User: What is the target, and where does the binder sit on it?

Target sequence: MAVAVTTDQTFENDTAKGVTLTDFWATWCGPCRMQSPVVEQLSQEMDNVTFNKMDVDQNPNTAQQFGIMSIPTLLVKKDGEVVDSIVGYHSKEQLQKILDQYL

Starting binder sequence: GDDDDDDEYEKYSYFYIFKLALRILKKKAKKGNKEARKLYRVLKRKADEVDDGDDEDSIYLIYKFFKKNYKEIRKTVKKILKQ

The predicted pose of the binder on its target:
Amino acid sequence: MAVAVTTDQTFENDTAKGVTLTDFWATWCGPCRMQSPVVEQLSQEMDNVTFNKMDVDQNPNTAQQFGIMSIPTLLVKKDGEVVDSIVGYHSKEQLQKILDQYL
Amino acid sequence: GDDDDDDEYEKYSYFYIFKLALRILKKKAKKGNKEARKLYRVLKRKADEVDDGDDEDSIYLIYKFFKKNYKEIRKTVKKILKQ
């Protein structure tokens, strides 16, 4: 599956069911550009997780609401509840291990 | 030695927080908070001086400014948010 775009208006619905991972990023963020292809590759390998991305410049309200204070941050929700906040660059293997904890 | 490795992630985090502070202060200023308006003008002028771009030069210049002034700016923003 591909990484879907989520926005301030759609985020709650896009992350309401199952295990979801949302990549909070911005175009100017070098480490975010390194993280993005890792998240995309993982989305093709893990059918049981929904992967989203959110541009924090275009969608500042959700990042503020969930206390995102640095980027990249990968916010993990399970059935609408935040269960993890993964700050900074992580490898595919690290992310898979983390996500497996919630499945 | 120098802690050069810290600067690579750190500048993006400070730049993000700087942009967040501008947004918060602008909103509070529009609602009449005079302290927010004063700080917003200071930060906005700094953002405008670097051509308001999101390129690496702009990120670095904002990072240097914000890191040097971070403690004072954070204290003021926290005070404003309590209002």

Advisor: The target is thioredoxin, a small redox protein. The site spans its W28 to P31 segment, V56, D57, helical P60 and Q64, and the loop around M69. The 83-residue minibinder meets it mainly through its first helix. All structures and binding outcomes here are computed predictions, and none comes from an experiment.

User: What does the binder mutation D54Q do?

Advisor: Predicted binding stays about the same. This loop residue rests against target W28 either way, and removing its negative charge near target D57 brings no evident benefit. The starting design remains the parent, meaning the best design so far, on which each variant is built.

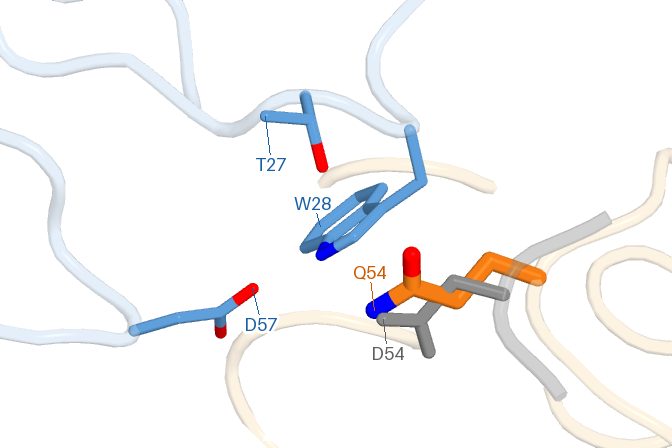
D54Q beside target T27, W28 and D57, with the old side chain gray, the new one orange and target residues blue. These views use one predicted model apiece and draw its polar contacts as dashes; the text follows the consensus of the predictions, so the two can differ.

User: What about F15I, I24N and D54T together?

Advisor: This variant is expected to be a weaker binder and is dropped. In the parent, F15 and D54 touch target W28, and I24 meets target Q64. The variant cannot be placed reliably, so its contacts are unknown, and no single mutation can be blamed.

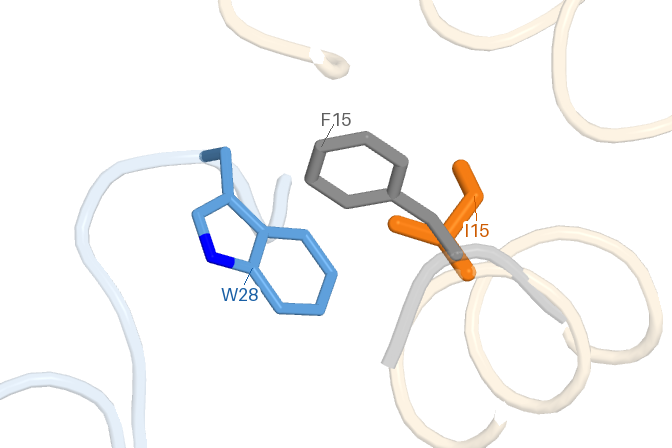
F15I beside target W28.

User: And D54E?

Advisor: The modelled interaction gets stronger, making this the new parent. Glutamate, like aspartate, lies against target W28 and near the like charge of target D57. Its extra methylene may improve the fit, but equally long glutamine gives no gain, so the contacts leave the reason open.

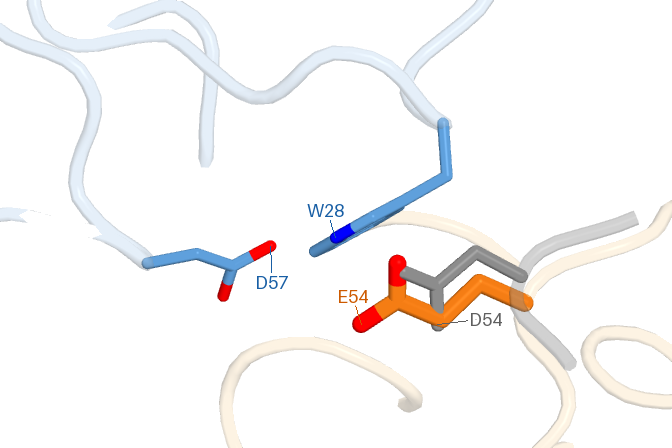
D54E near target W28 and D57.

User: How do E8I, Y16F and L20Q fare?

Advisor: Expected binding is essentially unchanged, so the parent stays. Position 8 has no lasting target contact either way. F16 keeps most of the tyrosine's packing but loses its hydrogen bond to the target's I68 backbone. Q20 trades packing against target Q64 for a hydrogen bond to the target's P60 backbone, while binder R23 gains one to Q64. Gains and losses may cancel.

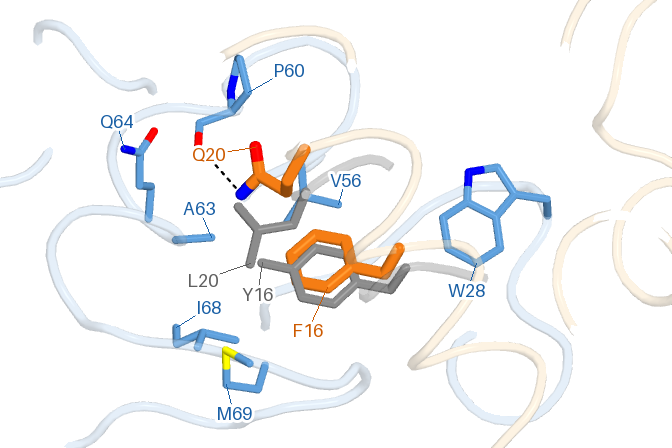
Y16F and L20Q among target W28, P60, Q64 and I68.

User: What happens with Y12K?

Advisor: It is predicted to diminish binding, and Y12 stays. The first-helix tyrosine covers target W28, C29, G30 and P31, whereas lysine reaches only W28. The binder shifts, gaining contacts through Y9 but losing some through S13, F15 and Y16. A broad ring probably suits this largely nonpolar patch better than a flexible, charged chain.

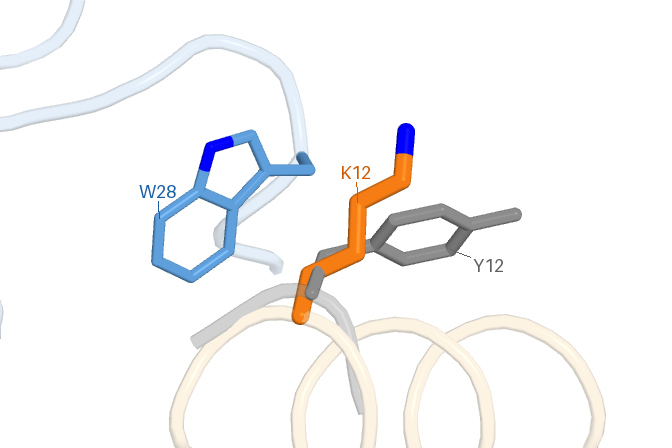
Y12K beside target W28, with the old binder overlaid on the new pose.

User: And Y12N, S13R, I24V and E56D?

Advisor: The modelled interaction gets much weaker, and the set is discarded. The parent's Y12 covers target W28 to P31 and its S13 meets target S70, while I24 and E56 only graze the target. Losing the ring and crowding S70 with arginine are plausible causes, but there is no dependable pose to check.

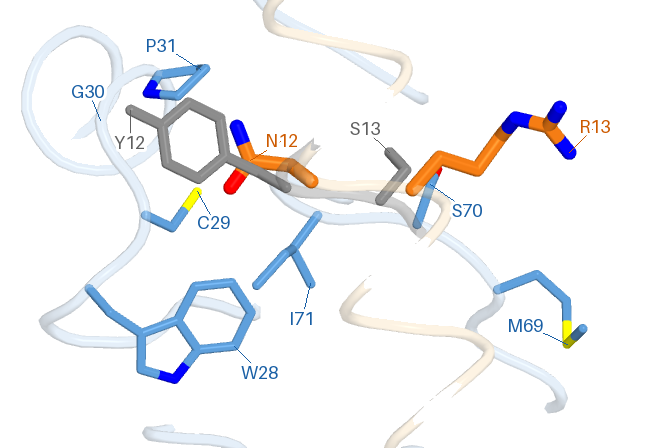
Y12N and S13R overlaid on the earlier pose, near target W28, P31 and S70.

User: What does E56M do?

Advisor: A weaker binder is expected, so E56 is kept. This third-helix glutamate brushes target W28 and R33, while methionine makes no persistent contact. The binder moves, and although its Y9 gains contacts, its Y12 leaves target C29, G30 and P31. The acid may help orient the binder through attraction to R33.

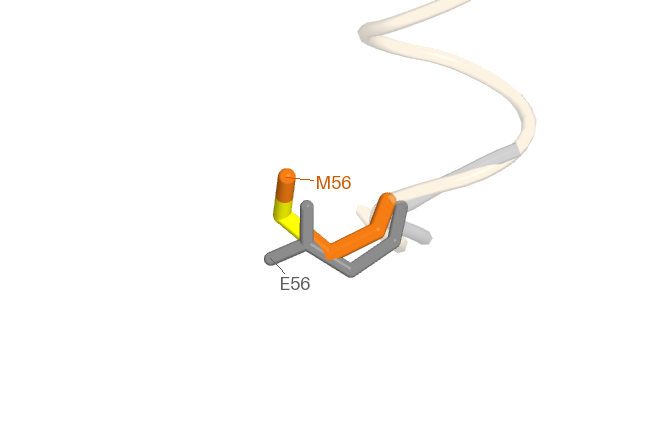
E56M with the old binder overlaid on the new pose and no target residue close enough to draw.

User: What about Y16F alone?

Advisor: The modelled interaction holds about level, and the parent is unchanged. Phenylalanine loses the hydrogen bond to the target's I68 backbone, but still nestles against target W28, V56, I68, M69 and I71, and adds S70. The ring seems to matter more than its hydroxyl.

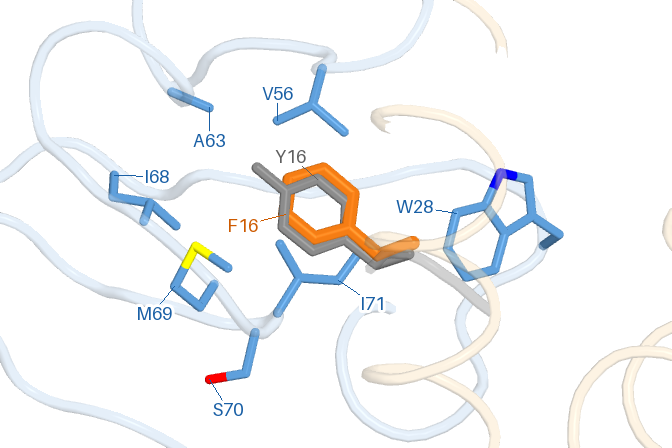
Y16F among target W28, V56 and I68 to I71.

User: How about Y16H, K19E, R23K and E54Q?

Advisor: Together they are predicted to diminish binding sharply and are not kept. No trustworthy pose emerges. The parent's K19 forms a salt bridge with target D57, so glutamate could turn attraction into repulsion, and histidine may suit the nonpolar surroundings of position 16 poorly. Neither effect is isolated from the other mutations.

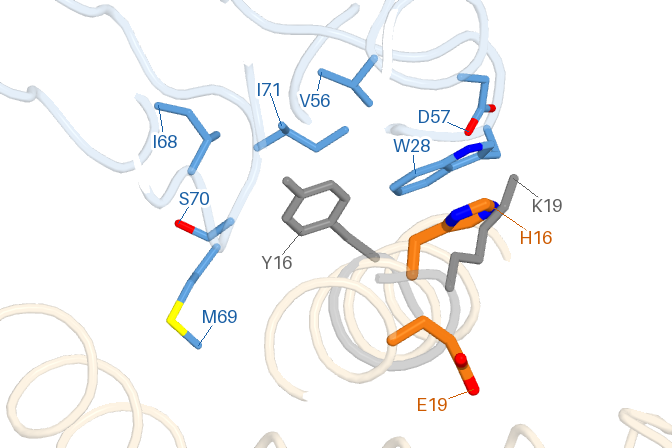
Y16H and K19E near target W28, V56, D57 and M69.

User: And E54K?

Advisor: This is expected to be a much weaker binder, so E54 stays. Lysine loses the contact with target W28, while binder S13 and Y16 lose target S70 and I71, respectively. A positive charge might look attractive near target D57, but no stable salt bridge forms.

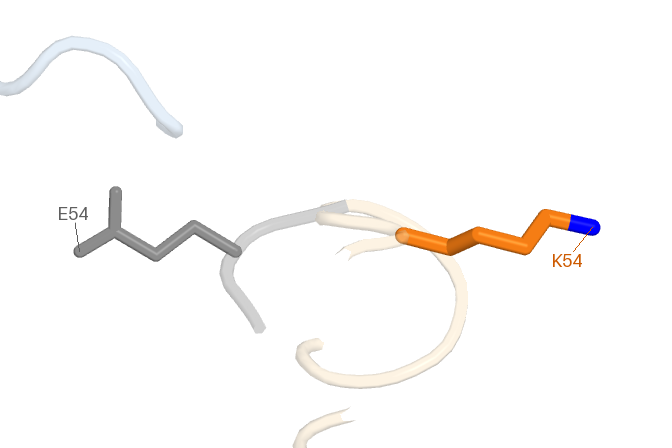
E54K with the old binder overlaid on the new pose and no target residue within drawing range.

User: What comes of R23S?

Advisor: The modelled interaction weakens, and R23 is retained. Arginine extends from the first helix to lie against target P60. Serine makes no lasting contact, probably because it is too short.

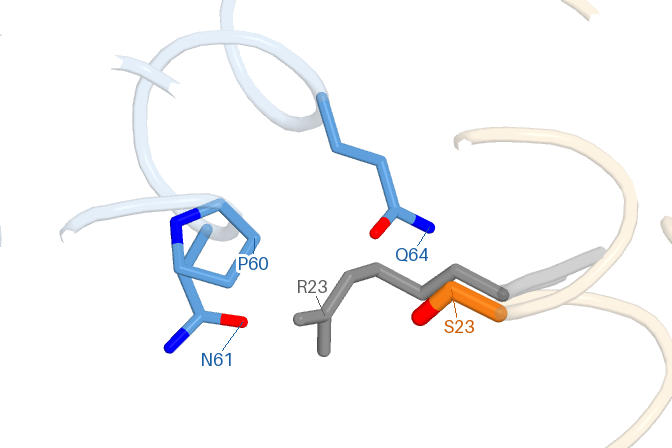
R23S near target P60, N61 and Q64.

User: What about Y9K, Y12R and E54F?

Advisor: The variant is expected to be a far weaker binder and is set aside. Its placement is uncertain. It replaces two rings that touch target P31 with positive chains and alters a neighbour of target W28. That echoes Y12K, though any of the three mutations could contribute.

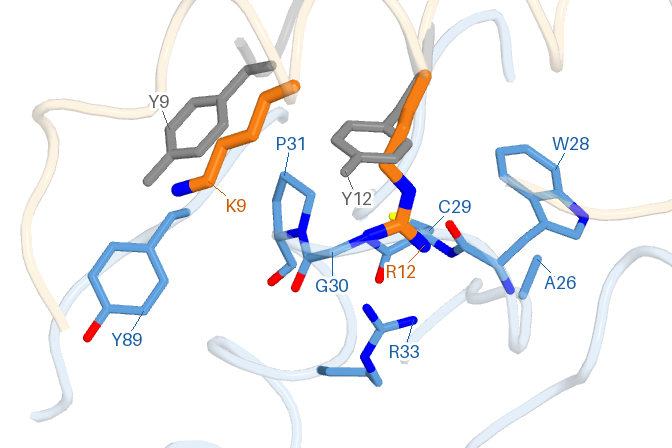
Y12R and Y9K overlaid on the earlier pose, near target W28, P31 and R33.

User: And Y9Q, S13T, Y16F and L20Q?

Advisor: This combination is predicted to boost binding and becomes the parent. Q9 gives up target P31 for hydrogen bonds to target S70 and the I71 backbone. T13 keeps the packing against S70 and adds a hydrogen bond to it. F16 loses its bond to the target's I68 backbone, but Q20, leaving target Q64, supplies one. These polar groups plausibly match the loop's exposed bonding partners, though no mutation earns the credit alone.

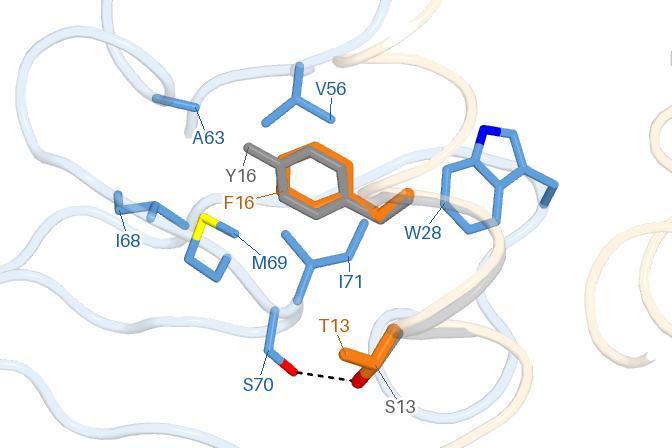
Y16F and S13T beside target W28, V56 and I68 to I71.

User: What does I17L do?

Advisor: It gives what is expected to be a stronger binder and is carried forward. Both side chains contact target M69 from the first helix. Leucine may fit the methionine better or favor the helix more, but the contacts do not distinguish them.

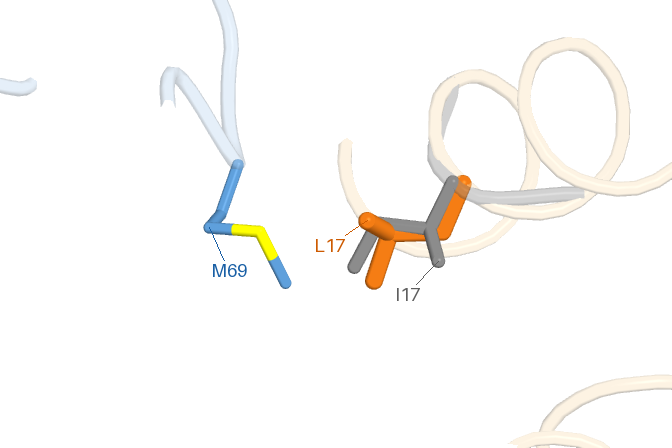
I17L beside target M69.

User: How do D4S, L22K and R37K fare?

Advisor: The modelled interaction gets stronger, and all three join the parent. Positions 4 and 22 in the first helix and 37 in the second have no consistent target contact before or after, so contacts do not explain the gain.

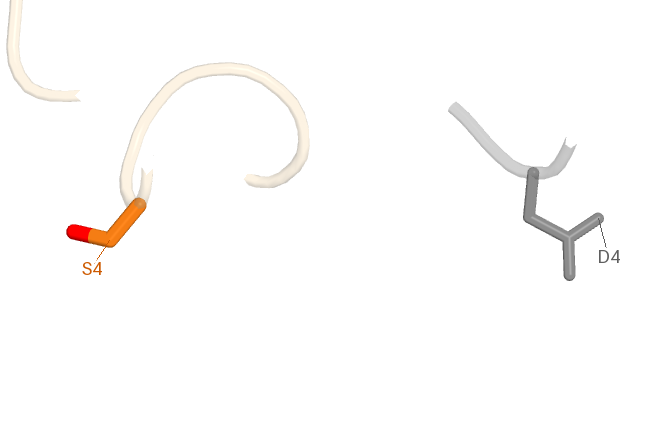
D4S with the old binder overlaid on the new pose and no target residue near enough to show.

User: And L81I?

Advisor: It is predicted to leave binding much the same, and L81 stays. This third-helix leucine only skims target Q64, and isoleucine loses that touch, which apparently matters little.

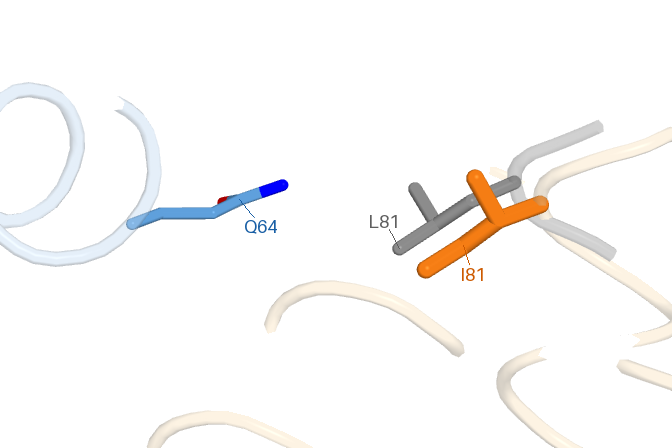
L81I near target Q64.

User: Which design is best overall?

Advisor: The one carrying D4S, Y9Q, S13T, Y16F, I17L, L20Q, L22K, R37K and D54E. It is expected to be a much stronger binder than the starting design, and its interface is predicted with confidence.

Final binder sequence: GDDSDDDEQEKYTYFFLFKQAKRILKKKAKKGNKEAKKLYRVLKRKADEVDDGEDEDSIYLIYKFFKKNYKEIRKTVKKILKQ

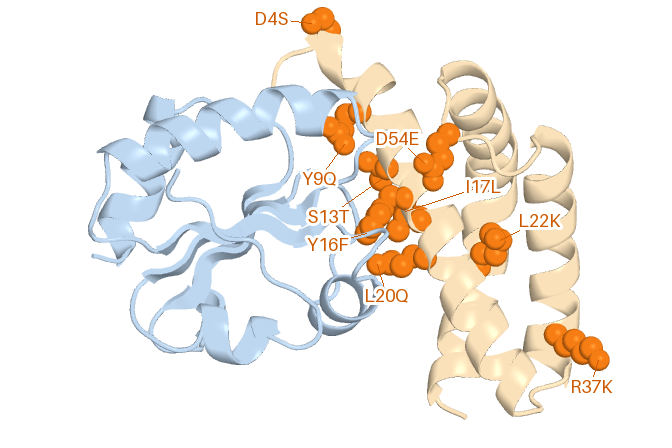
The whole final complex, with the target pale blue, the binder pale orange and side chains that differ from the start as orange spheres.

User: What does this target want from a binder?

Advisor: The predictions favor a helix with an aromatic core: Y12 across target W28 to P31, F15 against W28, and phenylalanine or tyrosine at 16 between W28, V56 and the target's I68 to I71 loop. Along that loop they favor leucine at binder position 17 and, as a group, hydrogen bonds from binder Q9, T13 and Q20.

Long, positive K19 and R23 on the binder pair with target D57 in the final model, with R23 also reaching target P60. Binder E54 and I59 add packing around target W28, and glutamate is the best residue tried at 54.

The predictions argue against lysine at 12 or 54, serine at 23 and methionine at 56. Replacing F15 or reversing the charge of K19 also looks risky, though that evidence comes only from combined mutations.